# Minibinder substitutions against an Erythrobacteraceae HPt domain-containing protein

The target is an HPt domain-containing protein from Erythrobacteraceae.

Target sequence: MKGRPPVDDPIEEETDPELRALFEQRRQASLDAVDAALASHSIDAEQKQEIAELLHQVTGVAAYFGEADLGERCRVDERRLLQSADQQETRQLLEMLRPRLAGCETPPS

Starting binder: SIYGFFNRNRRVIQRILRENRAGRASSEAIDQVRAKIAAARRAARESGEKPDGGIEFLELLLKKLQ

Co-folded model of the target and the binder:
Amino acid sequence: MKGRPPVDDPIEEETDPELRALFEQRRQASLDAVDAALASHSIDAEQKQEIAELLHQVTGVAAYFGEADLGERCRVDERRLLQSADQQETRQLLEMLRPRLAGCETPPS
Amino acid sequence: SIYGFFNRNRRVIQRILRENRAGRASSEAIDQVRAKIAAARRAARESGEKPDGGIEFLELLLKKLQ
Repeated sequence: MKGRPPVDDPIEEETDPELRALFEQRRQASLDAVDAALASHSIDAEQKQEIAELLHQVTGVAAYFGEADLGERCRVDERRLLQSADQQETRQLLEMLRPRLAGCETPPS
Repeated sequence: SIYGFFNRNRRVIQRILRENRAGRASSEAIDQVRAKIAAARRAARESGEKPDGGIEFLELLLKKLQ
């Protein structure tokens, strides 16, 4: 006995490669849209709607792919983004969201 | 939230994928996935909102079963 956690419950078998690839594509599209918005001088309602739609899609499946924290963040931020009218508030929201989409650096702390 | 279609059906989807890898397409599994897709499409049409975020994933699953 190695005192190990059960290994006969592989979560990896629950994830089909094509389904994972689609999730990764949606995650990347979200990051690209966020980056485009942050590069803009002014983030308009159309950009907010586009990003919110992409976050909607990530939210719908992220937990299935083991990214429950990302999914919860995307769910909350979708609502905040659609309700935000302030440019600085919107930029701050997207700046905080961006590293989670990118998977930059191991989780801080 | 509605975005839970994939999560709500996680165990069913896991079973369906395992059985499909074993070479057994199940008409019951196909019917279940098709029904979920139809329900999500109907709900989106009636609400005027975007479909459940997992609907494209269900469509890909359905293609794999057929």

All structures here, and all judgments of how a change affects binding, are computed rather than measured.

## Design 1: Phe6→Ile/Pro51→Thr/Gly53→Ala

Phe6, in the binder's first helix, rests against target Leu19, Val61 and Tyr64. Binder loop residue Pro51 makes a backbone hydrogen bond to target His56, which Gly53 in the third helix only grazes.

The design comes out behind in the prediction, leaving the starting binder as the incumbent. The binder shifts, Ile6 reaches only target Ala63 and Tyr64, and Thr51 has no lasting contact. Ala53 hydrogen-bonds to the target's Arg26 backbone, which may not offset the lost hydrophobic packing.

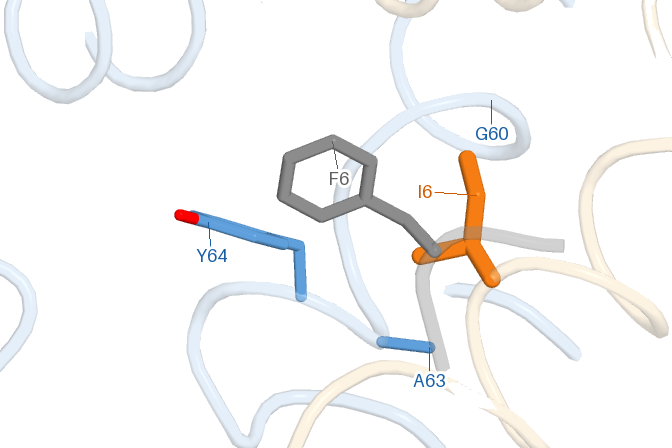
Phe6→Ile beside target Gly60, Ala63 and Tyr64, with the old side chain gray, the new one orange and target residues blue. The close-ups each come from a single predicted structure, whose polar contacts are dashed; some don't hold up in repeat predictions, and the text doesn't count them.

## Design 2: Phe6→Trp/Glu56→Phe

Binder Phe6 covers the target's Leu19/Val61/Tyr64 patch, while Glu56, in the third helix, touches target Leu22 and forms a salt bridge with Arg26.

Predicted binding is weaker. Trp6 keeps the same partners, but Phe56 lies against target His56 and Gln57 in a shifted pose. The larger indole may be awkward to accommodate, though its effect cannot be separated from Phe56's.

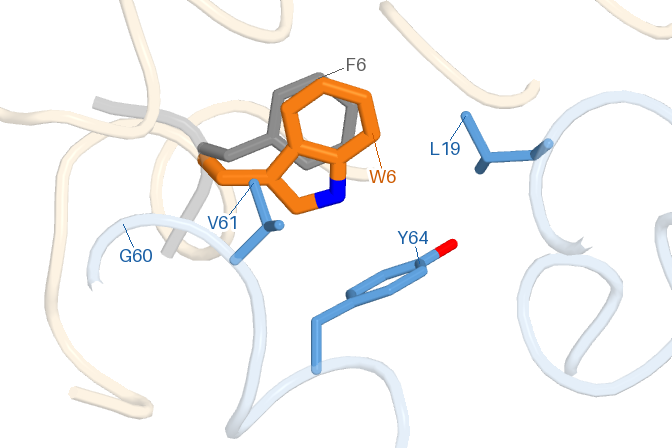
Phe6→Trp with target Leu19, Gly60, Val61 and Tyr64.

## Design 3: Phe6→Leu/Lys50→Arg

The binder's Phe6 sits on the hydrophobic patch, and its loop residue Lys50 brushes target Glu53 and His56.

This is a much poorer predicted binder. Arg50 gains salt bridges to target Glu53 and Glu78, but the pose moves, Leu6 misses target Leu19, and binder Phe57 leaves target Phe65. Exposed charge pairs may be poor compensation for disturbed packing.

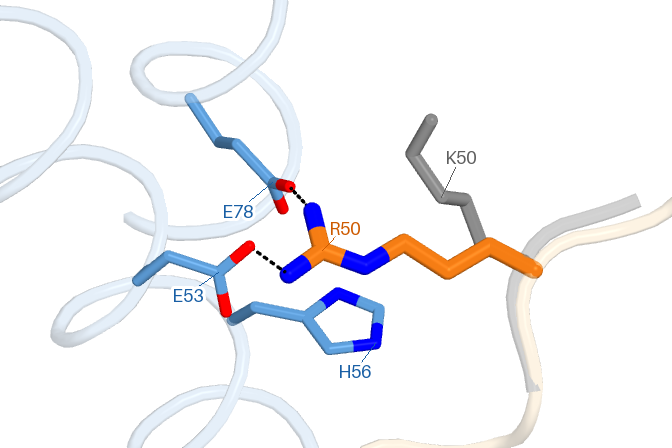
Lys50→Arg with target Glu53, His56 and Glu78.

## Design 4: Phe6→Lys/Arg10→Tyr

Binder Phe6 and Arg10, a helical turn apart, both lean on target Tyr64.

Predicted affinity is far lower, and no reliable bound arrangement emerges. A lysine charge on a nonpolar surface is a plausible cause, although Tyr10 may contribute.

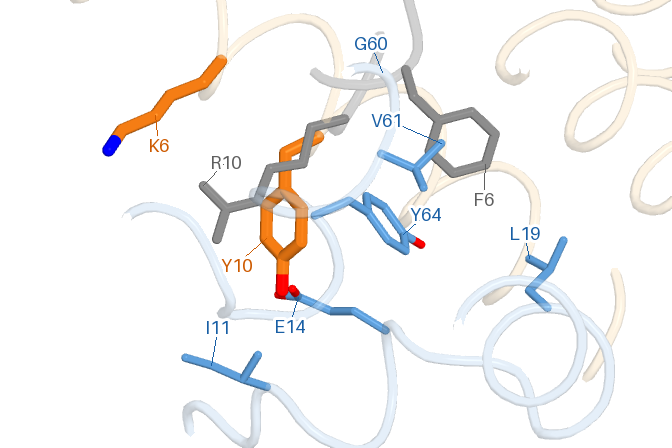
Phe6→Lys and Arg10→Tyr overlaid on the earlier pose, near target Leu19, Val61 and Tyr64.

## Design 5: Tyr3→Leu/Phe6→Ile/Lys50→Tyr

Tyr3, in the binder's opening loop, lies over target Thr59 and Gly60. Binder Phe6 occupies the patch, and Lys50 skims target Glu53 and His56.

The modelled interface deteriorates. Tyr50 meets target His56, but the binder shifts, Leu3 finds no stable partner and Ile6 misses target Leu19. Removing two rings probably leaves this surface less well covered.

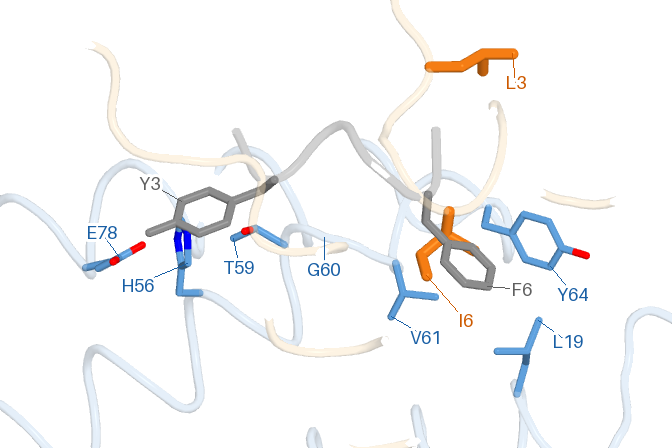
Tyr3→Leu and Phe6→Ile near target Leu19, Thr59, Gly60, Val61 and Tyr64.

## Design 6: Lys50→Ser/Gly53→Tyr/Lys64→Arg

Binder Lys50 and Gly53 sit loosely by target His56. Lys64, late in the third helix, forms salt bridges with target Asp16 and Glu18.

The design falls far behind in the prediction. Ser50 is disengaged, Arg64 keeps only the bridge to target Glu18, and Tyr53 meets target His56, Thr59 and Arg75. A bulky ring replacing glycine may force the accompanying change of pose.

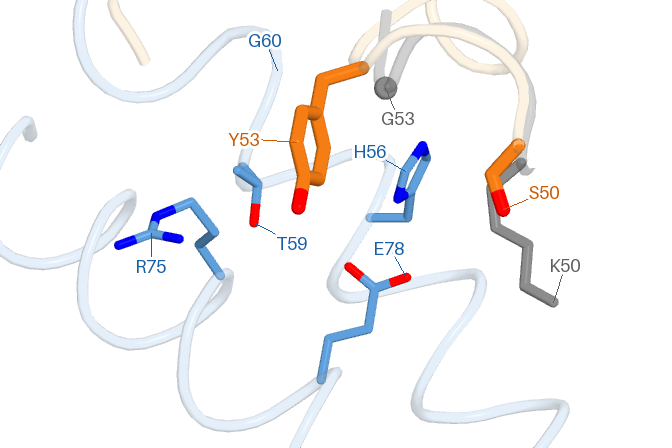
Gly53→Tyr and Lys50→Ser near target His56, Thr59, Arg75 and Glu78.

## Design 7: Gln14→Ile/Lys64→Gln

Gln14, in the binder's first helix, touches target Glu14, and binder Lys64 pairs with target Asp16 and Glu18.

Predicted binding is stronger, and this design becomes the incumbent. Both new side chains make only glancing contact, Ile14 near target Leu19. The binder resettles so that its Arg21 takes over the bridges to target Asp16 and Glu18, which may explain the gain.

Binder Asn7 loses a hydrogen bond to the target's Tyr64 backbone, and Glu56 its bridge to target Arg26. Several poorer designs lose these too, so neither appears decisive.

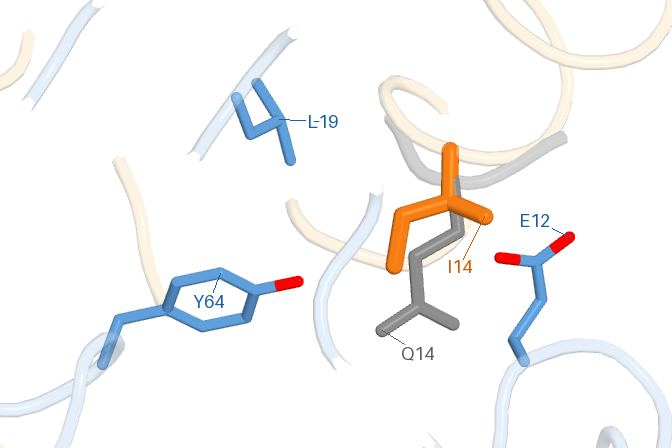
Gln14→Ile with target Glu12, Leu19 and Tyr64.

## Design 8: Phe6→Leu/Gly54→Ser

Binder Phe6 still covers the patch, and Gly54, in the third helix, lightly contacts target Gly60 and Val61.

Predicted affinity drops sharply. Leu6 misses target Leu19, Ser54 presses on target Gly60, and binder Leu60 leaves target Arg26. Even a small side chain may crowd this close approach between helices.

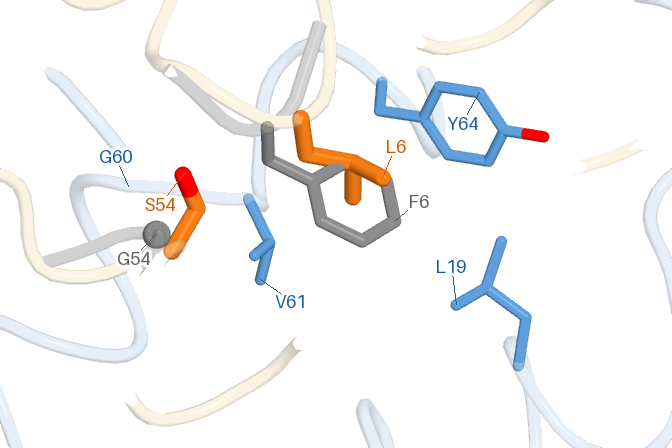
Phe6→Leu and Gly54→Ser with target Leu19, Gly60, Val61 and Tyr64.

## Design 9: Phe6→Leu/Asn7→Trp/Glu56→Tyr

Next to the binder's Phe6 on the patch, Asn7 now only skims target Tyr64. Binder Glu56 hydrogen-bonds to target Gln57 but lies near the like-charged Glu53.

The design comes out ahead in the prediction and takes over as incumbent. Leu6 contacts target Val61, Tyr64 and Phe65, Trp7 lies on Tyr64, and Tyr56 meets target His56 and Gln57. Added aromatic packing and relief of charge repulsion are both plausible reasons. Leu6 also occurs in two much poorer designs, so its context evidently matters.

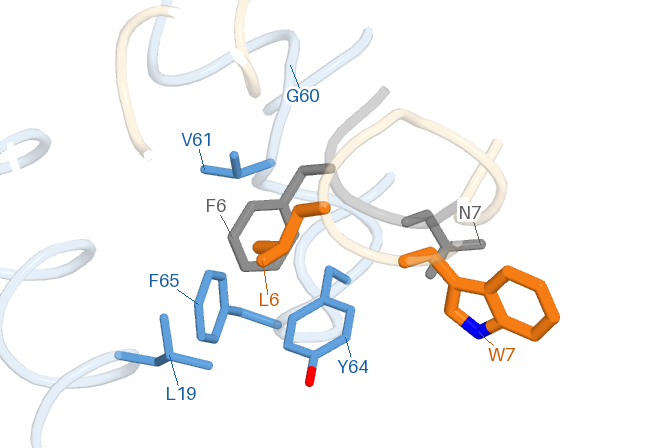
Phe6→Leu and Asn7→Trp with target Leu19, Val61, Tyr64 and Phe65.

## Design 10: Ile2→Val/Asp31→Ala/Leu58→Val

Ile2, in the binder's opening loop, touches target Ala63. Neither Asp31 in its second helix nor Leu58 in its third has a persistent target contact.

The modelled interface improves, and all three substitutions join the incumbent. Val2 stays on target Ala63, while Ala31 and Val58 remain unengaged, so their own contacts do not explain the result. Binder Leu6 and Leu61 now reach target Leu19 as Ile13 leaves it, suggesting subtle repacking.

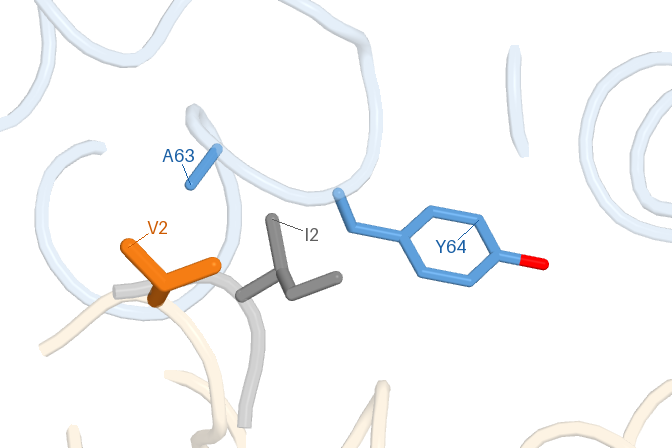
Ile2→Val with target Ala63 and Tyr64.

## Design 11: Ile14→Val/Phe57→Tyr

Binder Ile14 now rests on target Asp16 and Leu19. Phe57, in the third helix, nestles among target Leu22, Phe23, Arg26, Val61 and Phe65.

Predicted binding is far weaker. Val14 scarcely reaches its partners, and Tyr57 loses target Phe65. Either the shorter side chain or a hydroxyl in a largely nonpolar pocket could be responsible.

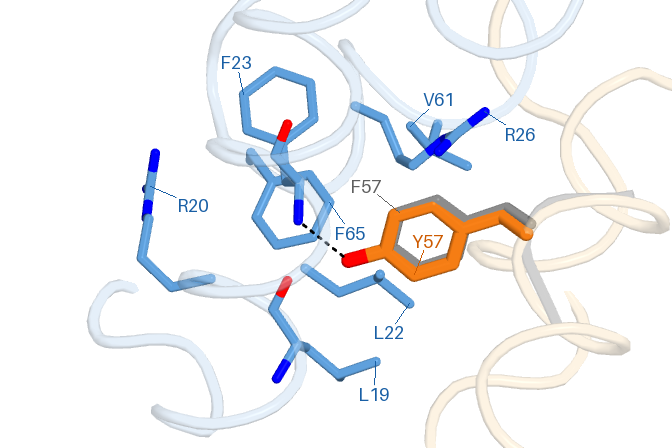
Phe57→Tyr among target Leu22, Phe23, Arg26, Val61 and Phe65.

## Design 12: Leu17→Met/Pro51→His/Phe57→Glu

Leu17, in the binder's first helix, spans target Asp16, Glu18 and Leu19. Binder Pro51 bonds through the backbone to target His56, and Phe57 fills its pocket.

The result is a far poorer predicted binder, with no dependable placement on the target. Burying a carboxylate in place of Phe57 is the likeliest problem, though it is not tested alone.

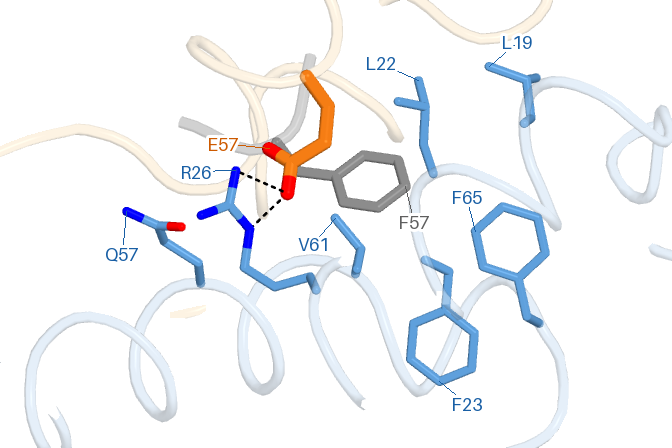
Phe57→Glu with target Leu22, Phe23, Arg26, Val61 and Phe65.

## Design 13: Arg10→His/Arg18→His

In the binder's first helix, Arg10 leans on target Tyr64 and Arg18 forms a salt bridge with target Glu12.

Predicted affinity is essentially unchanged, and the incumbent stays. His10 preserves the contact with target Tyr64, while His18 gives up the bridge and just grazes target Asp16. Neither arginine's charge seems essential.

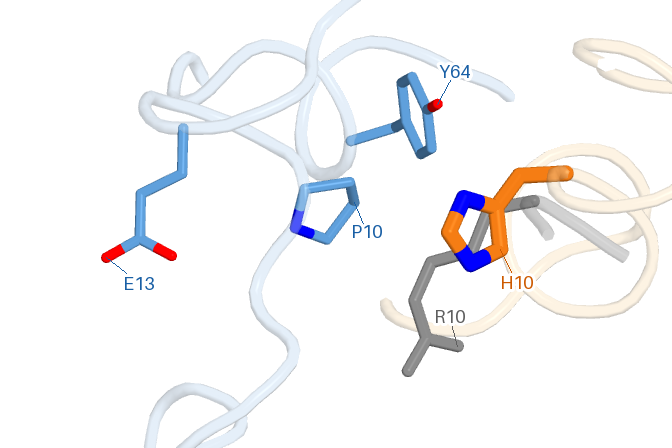
Arg10→His with target Pro10, Glu13 and Tyr64.

## Design 14: Leu6→Trp/Arg10→Tyr/Ile14→Lys

Along one face of the binder's first helix, Leu6 contacts target Leu19, Val61, Tyr64 and Phe65, Arg10 touches Tyr64, and Ile14 covers Asp16 and Leu19.

The modelled interface deteriorates badly. Tyr10 stays on target Tyr64, but Trp6 misses target Phe65, and Lys14 trades its packing for a hydrogen bond to the target's Glu14 backbone. Excess bulk and lost nonpolar contact may both count.

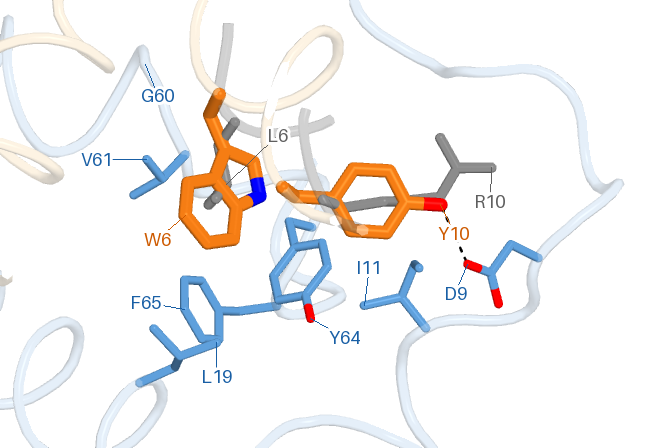
Leu6→Trp and Arg10→Tyr near target Leu19, Val61, Tyr64 and Phe65.

## Design 15: Ile14→Val/Leu17→Tyr

Binder Ile14 and Leu17 together cover target Asp16 and Leu19, with Leu17 also touching Glu18.

The prediction puts this design far behind. Val14 only brushes target Leu19, and Tyr17 engages Glu18 alone, adding a hydrogen bond. Uncovering target Leu19 probably costs more than that bond returns.

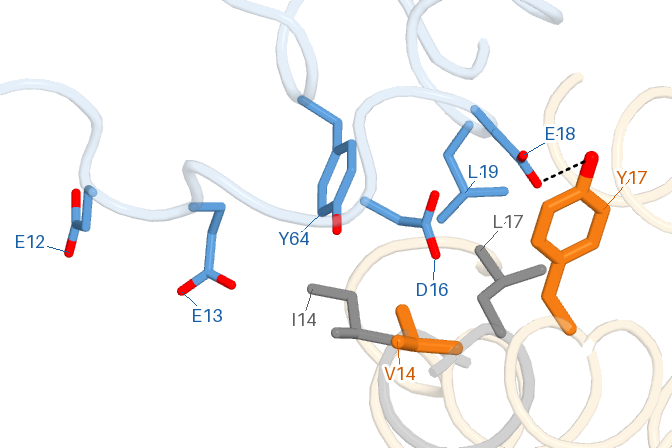
Ile14→Val and Leu17→Tyr with target Asp16, Glu18 and Leu19.

## Design 16: Leu6→Asn/Arg21→His/Leu60→Lys

Binder Leu6 sits on the patch, Arg21 bridges target Asp16 and Glu18, and Leu60, in the third helix, lies against target Leu22 and Arg26.

Predicted binding is much weaker, and no trustworthy complex is found. Two hydrophobic contacts turn polar, one bringing positive charge near target Arg26, while the bridging arginine disappears. Any of these could be to blame.

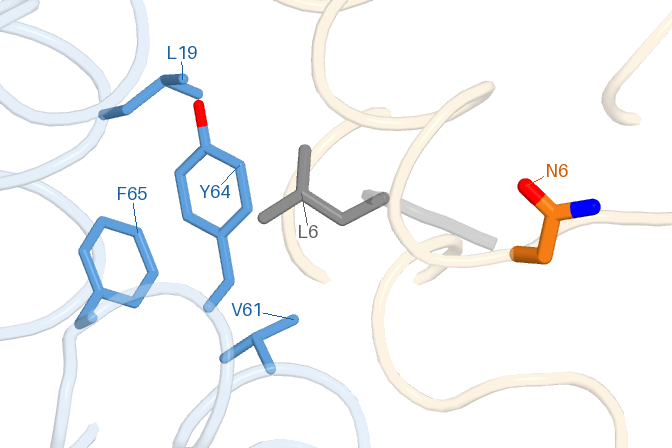
Leu6→Asn overlaid on the earlier pose, with target Leu19, Val61, Tyr64 and Phe65.

## The resulting binder

Design 10 is the overall best, a far better predicted binder than the start, with a confidently modelled interface. It carries Ile2→Val/Phe6→Leu/Asn7→Trp/Gln14→Ile/Asp31→Ala/Glu56→Tyr/Leu58→Val/Lys64→Gln.

Final binder: SVYGFLWRNRRVIIRILRENRAGRASSEAIAQVRAKIAAARRAARESGEKPDGGIYFVELLLKQLQ

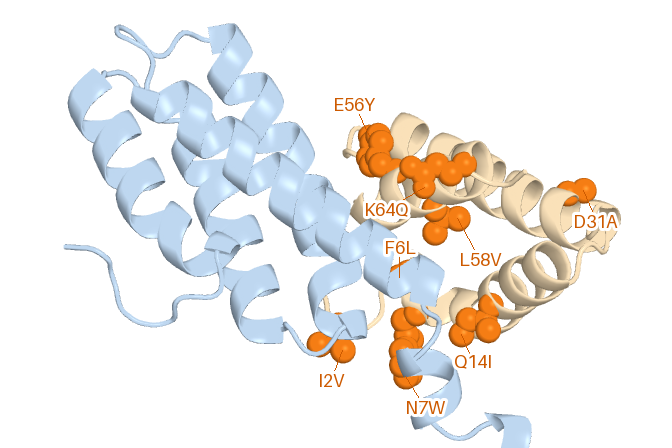
The final complex, with the target pale blue, the binder pale orange and side chains that differ from the start as orange spheres.

## What this target wants

The predictions favor close nonpolar coverage of target Leu19, Leu22, Phe23, Val61, Tyr64 and Phe65. Binder Phe57 fills the pocket, flanked by Leu60 and Leu61. Position 6 suits phenylalanine, or leucine when accompanied by Trp7 and Tyr56, and Ile14 and Leu17 cover target Leu19.

Around this core, they favor binder Arg21 facing target Asp16 and Glu18, an aromatic residue at 7 against target Tyr64, and an uncharged ring at 56 beside target His56 and Gln57. Binder positions 10 and 18 tolerate histidine.

They disfavor designs that put polar or charged groups at binder positions 6, 57 or 60, tryptophan or isoleucine at 6, valine or lysine at 14, or side chains on Gly53 and Gly54, as well as those that trade packing for peripheral polar contacts. Every design combines substitutions, so these preferences for individual positions remain inferences.